Q: The target is a HicB family antitoxin from Coriobacteriia, or one domain of it: MPKAEEYTYRVLWLADDEVFMGTAAEFPSLSHAADSQKAALEGIVELVADVLADMEERGEHPPIPFGRRPFSGKYALRMSTEQHRRIAMEAAEQGVSINQLLVSRI

The starting nanobody is: EVQLVESGGGLVQPGGSLRLSCAASGFTLSDVYLIGWVRRAPGKGEELVAYLYIYSGFTWYADSVKGRFTISADISKNTAYLQMNSLRVEDTAVYYCARSGGYGSIFTEFAYWGQGTLVTVSS

The predicted pose of the binder on its target:
Amino acid sequence: MPKAEEYTYRVLWLADDEVFMGTAAEFPSLSHAADSQKAALEGIVELVADVLADMEERGEHPPIPFGRRPFSGKYALRMSTEQHRRIAMEAAEQGVSINQLLVSRI
Amino acid sequence: EVQLVESGGGLVQPGGSLRLSCAASGFTLSDVYLIGWVRRAPGKGEELVAYLYIYSGFTWYADSVKGRFTISADISKNTAYLQMNSLRVEDTAVYYCARSGGYGSIFTEFAYWGQGTLVTVSS
Repeated sequence: MPKAEEYTYRVLWLADDEVFMGTAAEFPSLSHAADSQKAALEGIVELVADVLADMEERGEHPPIPFGRRPFSGKYALRMSTEQHRRIAMEAAEQGVSINQLLVSRI
Repeated sequence: EVQLVESGGGLVQPGGSLRLSCAASGFTLSDVYLIGWVRRAPGKGEELVAYLYIYSGFTWYADSVKGRFTISADISKNTAYLQMNSLRVEDTAVYYCARSGGYGSIFTEFAYWGQGTLVTVSS
């Protein structure tokens, strides 16, 4: 069972709501608002810890932290036939591979 | 079965007060991360009014109600509340209690909703 500290957190200022928002990348449905960056981070970390405890009791498998995941750098991309034709033409016009063109737009 | 049942709505004069209740059944409030109140006025879209993080106690209020409304929860009664003071005609709406489902967007995504309770503010 991963510890809450192993997950990937961000803190955002939400100007419209005038709050700091803590989020966890591996838990996209979870967030915690607060009046400071520190409190928002602490809130989301504690929330993830509570969720991990609940998952353990239910025998559920939590997401693997991004820091533990292997990444090969290879991915098989699927798209519509129209998208494929368009990117192939654009890549040819630019003198690059389709892979090079797609990666440049990430 | 997860259910949220709102009560406490009604007709009130401007400047008056109401306390809305949201009785939860099929789950306990202590197992929920986020609960909130959303309102829908006639001919208008939904407006997030207030929310409460159950464990931390952090609350947020829309500018239109800040200082007049208070969200709270009583875990022992499995009930959330919205205390509405200094009511205005503009507060006329159907008020819905809602809870997080653990899924959705970063902010304000509620998965379970009550049936709503009507609040009418008029002289």

What is the site like?

A: Target strands bearing Met21, His32 and Ala33 join a helical surface of hydrophobic Leu47 and Val51 and acidic Asp50 and Asp54. Loops supply Asp17, Ser29 and Ser31. Numbering is sequential along each chain. All structures and shifts in binding here are predicted, not measured.

Q: The start has no reliable pose, so its contacts are unknown. Could D31S+I106F, in CDR1 and CDR3, cost it some grip?

A: No, the predicted grip stays about the same. The pose remains uncertain, and the start stays the current lead.

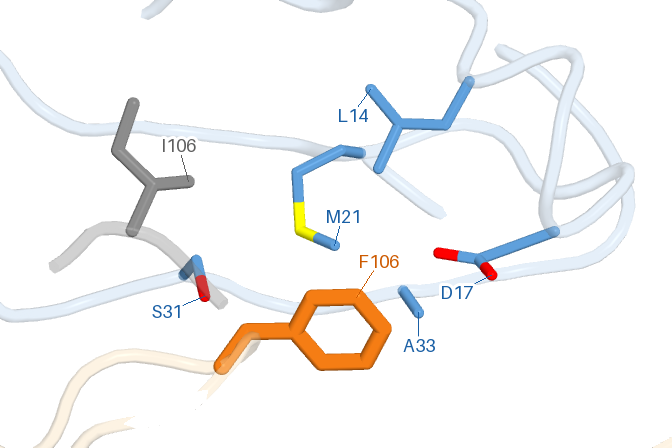
I106F, with the old binder overlaid on the new pose, shows the old side chain gray, the new orange, and target residues including Met21 blue. Only one of the repeated predictions is pictured each time, with dashes for its possible hydrogen bonds; only those that persist from model to model count as bonds in the text.

Q: Is binding preserved with Y51I+F58D, in CDR2?

A: No, predicted binding is reduced. Losing two aromatic rings may matter, but no dependable pose shows how.

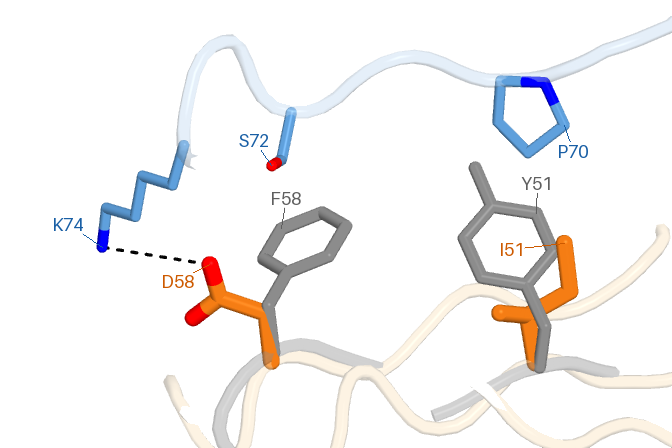
Y51I+F58D with target Pro70, Ser72 and Lys74, the old binder overlaid on the new pose.

Q: Where does Y33I+F107Y, in CDR1 and CDR3, land relative to the current lead?

A: Below it in predicted binding. One ring goes and another gains a hydroxyl, but their contacts are unresolved.

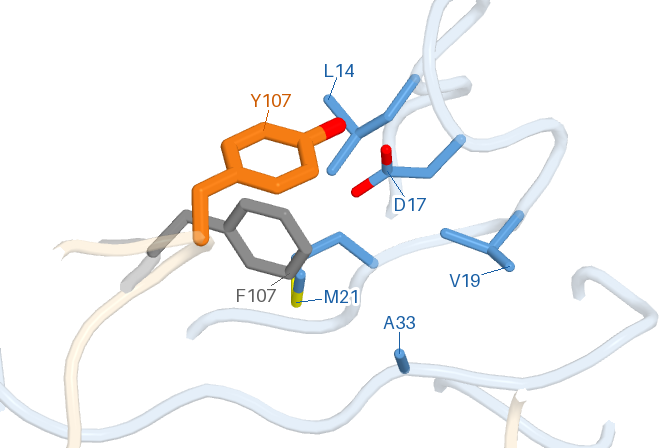
F107Y with target Leu14, Asp17 and Val19.

Q: F58Y+S105W enlarges side chains in CDR2 and CDR3: gain, loss, or wash?

A: A predicted loss, with no trustworthy pose to explain it.

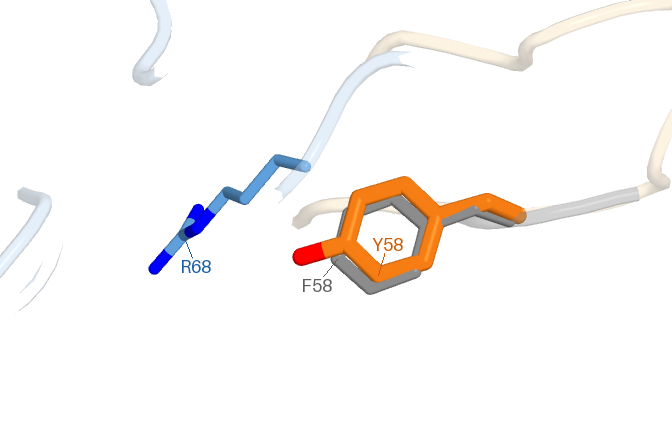
F58Y with target Arg68, the old binder overlaid on the new pose.

Q: Is Y53L+F107L, replacing rings in CDR2 and CDR3 with leucines, an improvement?

A: No, a predicted regression. Hydrophobicity alone may not suffice, though the pose is still unsettled.

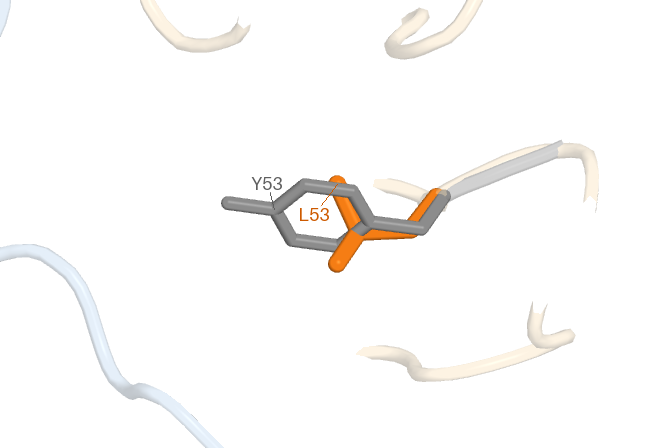
Y53L, with the old binder overlaid on the new pose.

Q: What does D31S+Y55R, in CDR1 and CDR2, do to binding?

A: It strengthens predicted binding and becomes the current lead. In a now credible pose, binder Arg55 rests against target Asp50 and forms a salt bridge with Asp54. Binder Ser31 has no lasting contact, so matching that acidic patch is the likelier cause.

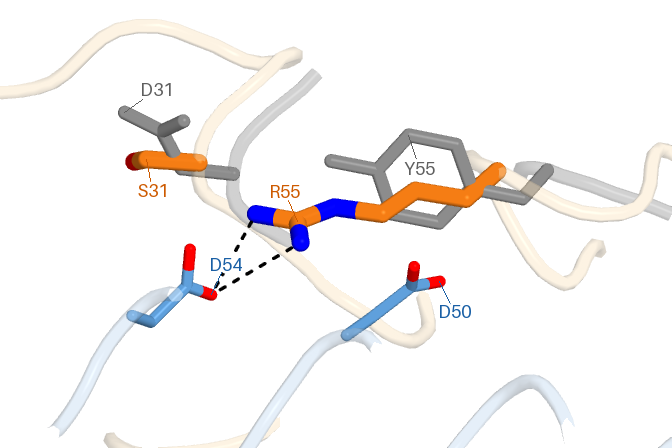
D31S+Y55R with target Asp50 and Asp54.

Q: Binder Tyr33 lies against target Leu47 and Val51 and hydrogen-bonds to Asp54; binder Ser56 touches and hydrogen-bonds to target His32. Could Y33F+S56T cost some grip?

A: Yes, the modelled grip loosens sharply, and the pose becomes uncertain. The missing tyrosine hydroxyl or threonine's extra methyl could be responsible.

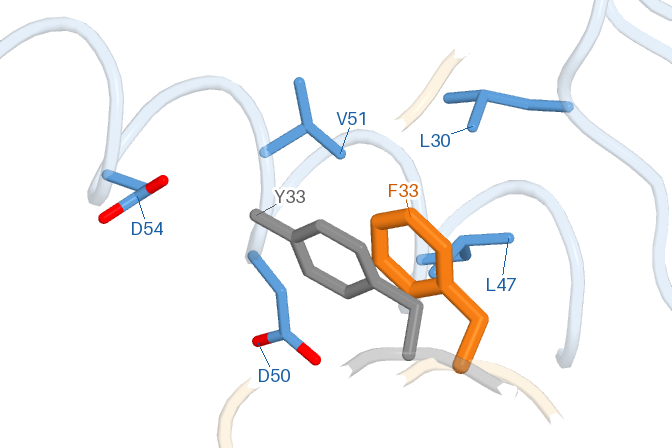
Y33F with target Leu47, Val51 and Asp54.

Q: Binder Tyr53 lines target Ser31, His32 and Ala33, hydrogen-bonding to the backbone there, while binder Arg55 pairs with target Asp54. Is binding preserved with Y53R+R55K?

A: No, predicted binding is greatly reduced, with no clear pose. Lysine keeps the charge, which casts suspicion on the lost tyrosine, but neither change is isolated.

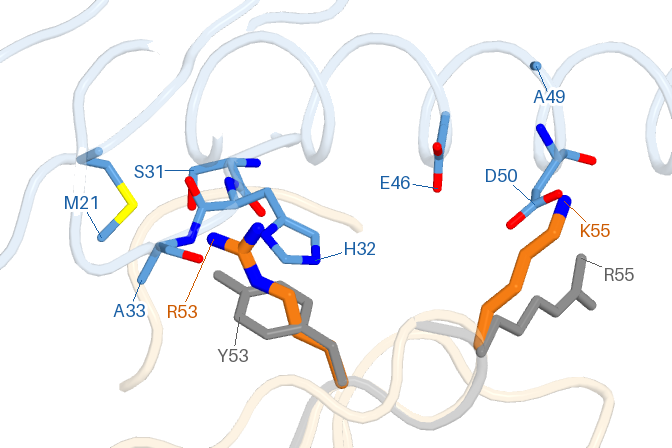
Y53R+R55K overlaid on the earlier pose, with target His32, Ala33 and Asp50.

Q: Y33F+T108R removes the hydroxyl bonded to target Asp54 and replaces a CDR3 threonine with no stable partner. Where does it land?

A: Above the current lead in predicted binding, so both changes carry forward. Binder Phe33 still meets target Leu47 and Val51. Binder Arg108 forms a salt bridge with target Asp17, which binder Phe107 now touches, and binder Ser105 gains hydrogen bonds to target Ser31. The charge pair plausibly helps seat CDR3.

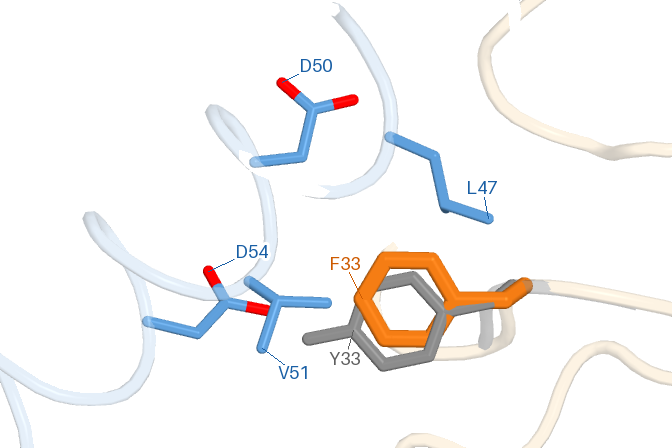
Y33F with target Leu47, Val51 and Asp54.

Q: Binder Phe33 sits on the target helix, and binder Ile106 on target Ser29. F33Y+I106F: gain, loss, or wash?

A: A predicted gain, making this the current lead. Binder Tyr33 regains its bond to target Asp54, binder Phe106 reaches target Met21, and binder Phe107 trades Met21 for target Ala33, though a little packing elsewhere goes. Both the hydroxyl and a ring against methionine may help.

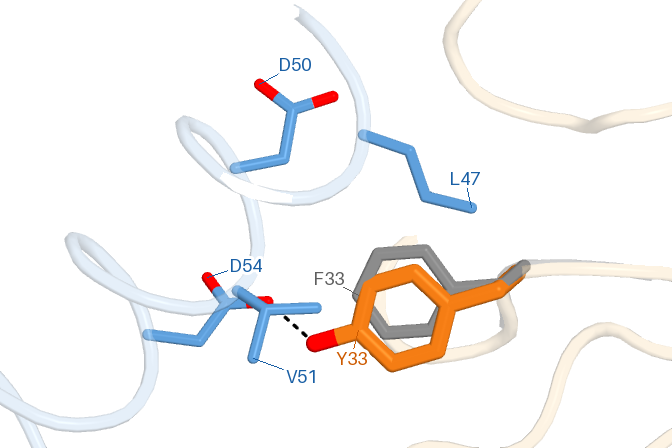
F33Y with target Leu47, Val51 and Asp54.

Q: Binder Ser31 only grazes target Arg58, and binder Phe106 covers target Met21. Is S31Q+F106Y an improvement?

A: No, a large predicted regression. Binder Gln31 finds no steady partner, Tyr106 shifts to target Ser29, and binder Phe107 leaves target Ala33. A hydroxyl may suit the methionine's nonpolar surroundings poorly.

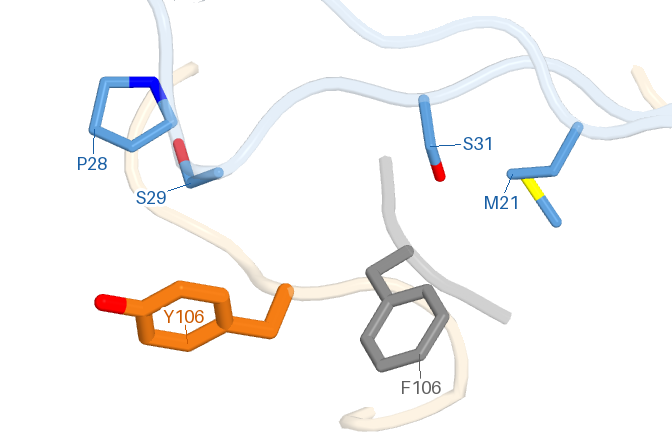
F106Y with target Met21 and Ser29.

Q: Binder Ser105 hydrogen-bonds with target Ser29 and Ser31 and touches Leu30; binder Arg108 pairs with target Asp17. What does S105Q+R108Y do?

A: It greatly weakens predicted binding. Binder Gln105 keeps only the backbone bond to target Ser29, and binder Tyr108 offers target Asp17 a hydrogen bond without the charge. Binder Phe106 and Phe107 lose packing too, suggesting that CDR3 sits less snugly.

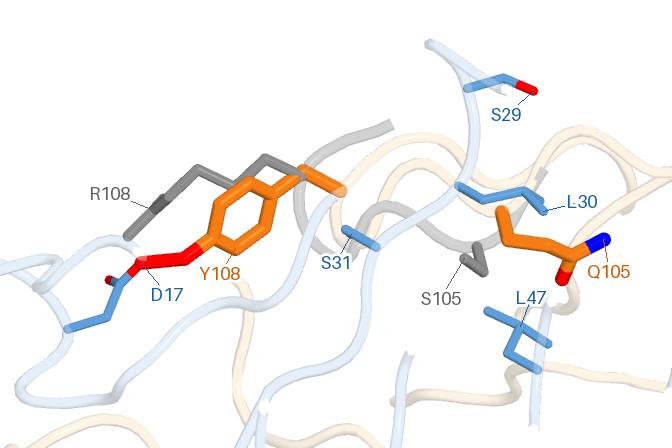
S105Q+R108Y with target Asp17, Ser29 and Ser31.

Q: Binder Tyr51 and Tyr53 both touch target Ala33, the latter also bonding to its backbone. Could Y51G+Y53F cost some grip?

A: Yes, the predicted grip loosens severely, leaving no reliable pose. Removing a whole side chain and a bonding hydroxyl probably undermines CDR2's hold on the strand.

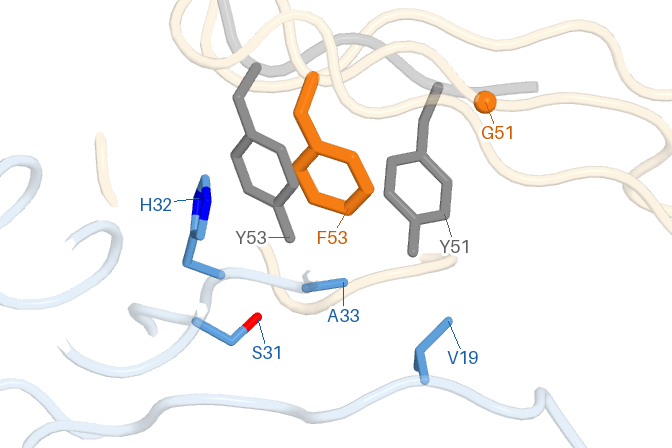
Y51G+Y53F with target His32 and Ala33.

Q: Binder Arg55 bridges to target Asp54, while binder Gly104 just brushes target Ser29 and Leu30. Is binding preserved with R55N+G104I?

A: No, computed binding falls steeply. Binder Asn55 hydrogen-bonds to target Asp50, binder Ile104 adds no real packing, and binder Tyr103 stops resting on target Arg58. The lost salt bridge is a likely contributor.

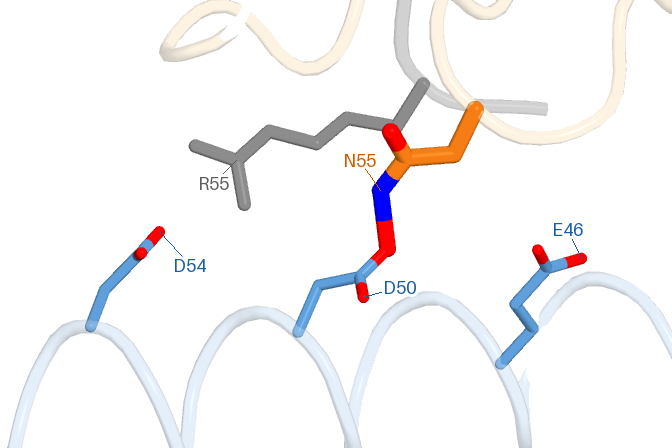
R55N with target Glu46, Asp50 and Asp54.

Q: Binder Leu34, in CDR1, has no regular target contact, and binder Arg108 holds target Asp17. Where does L34Y+R108T land?

A: Far below the current lead in the predictions, with an uncertain pose. Threonine cannot form the salt bridge, and tyrosine might disturb the nanobody's own packing.

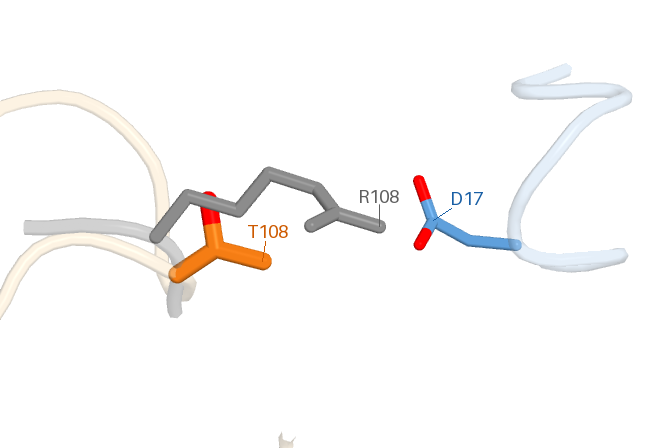
R108T overlaid on the earlier pose, with target Asp17.

Q: G102P+R108T replaces that same arginine, plus a CDR3 glycine with no persistent contact. Gain, loss, or wash?

A: A predicted wash, so the current lead stands. Neither new residue engages the target, but packing rearranges, with binder Trp60 now meeting target Asp17. The salt bridge seems dispensable here, suggesting either that proline compensates or that L34Y drives the previous round's loss.

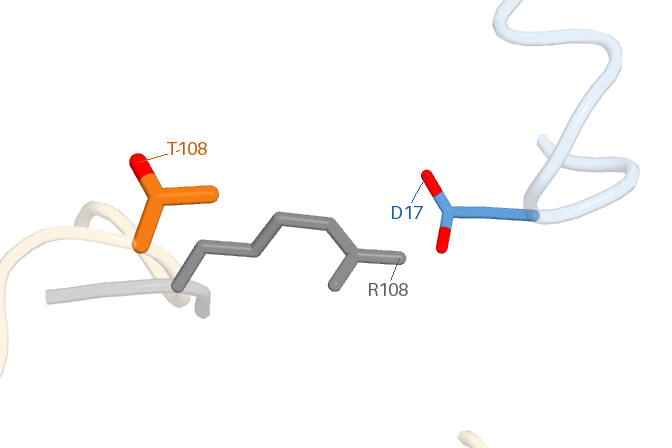
R108T with target Asp17.

Q: Binder Tyr103 nestles among target Val51, Met55, Arg58 and Glu60, hydrogen-bonding to the last two and, through its backbone, to target Ser29. Is Y103F+R108S, which also replaces Asp17's arginine partner, an improvement?

A: No, a large predicted regression. Binder Phe103 keeps the packing but loses those bonds, and binder Ser108 finds no partner. Since the arginine can sometimes be spared, the missing hydroxyl may be the main cause.

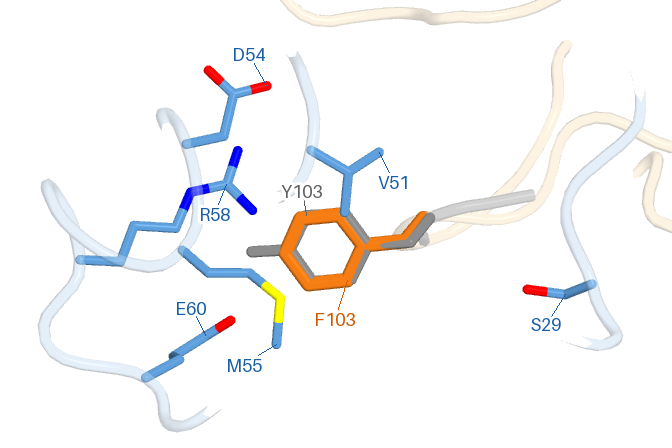
Y103F with target Met55, Arg58 and Glu60.

Q: What does Y33N+Y103F do, changing both binder tyrosines that lie against target Val51?

A: It weakens predicted binding greatly, and no dependable pose remains. Asparagine probably cannot cover the helix as a ring does, compounding the lost hydroxyl at binder position 103.

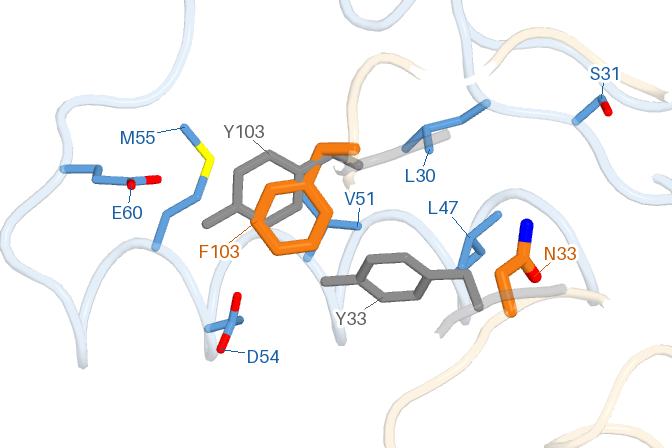
Y33N+Y103F with target Leu47, Val51, Asp54 and Glu60.

Q: Which design is best overall?

A: The one carrying D31S+Y55R+I106F+T108R, predicted to bind far better than the start: EVQLVESGGGLVQPGGSLRLSCAASGFTLSSVYLIGWVRRAPGKGEELVAYLYIRSGFTWYADSVKGRFTISADISKNTAYLQMNSLRVEDTAVYYCARSGGYGSFFREFAYWGQGTLVTVSS

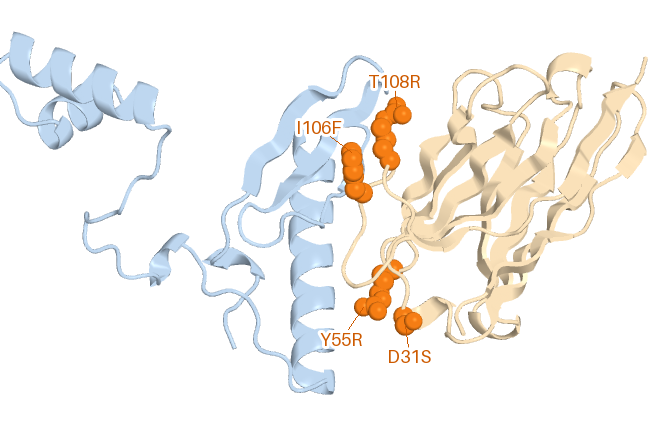
The final complex shows the target pale blue, the binder pale orange, and side chains differing from the start as orange spheres.

Q: What does this target want from a binder?

A: Against the target's helical surface, the predictions favor binder Tyr33 and Tyr103, which combine packing with hydrogen bonds, and Arg55 for the acidic patch. Along the target's His32 strand, they favor binder aromatics Tyr51, Tyr53 and Phe58, with a small, polar Ser56. In CDR3, they favor compact Ser105 against the target's backbone, nonpolar rings at 106 and 107, and, less strictly, Arg108 opposite target Asp17.

They argue against stripping CDR2's rings at 51, 53 and 58, neutralizing position 55, enlarging 56 or 105, dropping the hydroxyl at 103, or adding one at 106. Because changes come in pairs, each single-position preference remains an inference.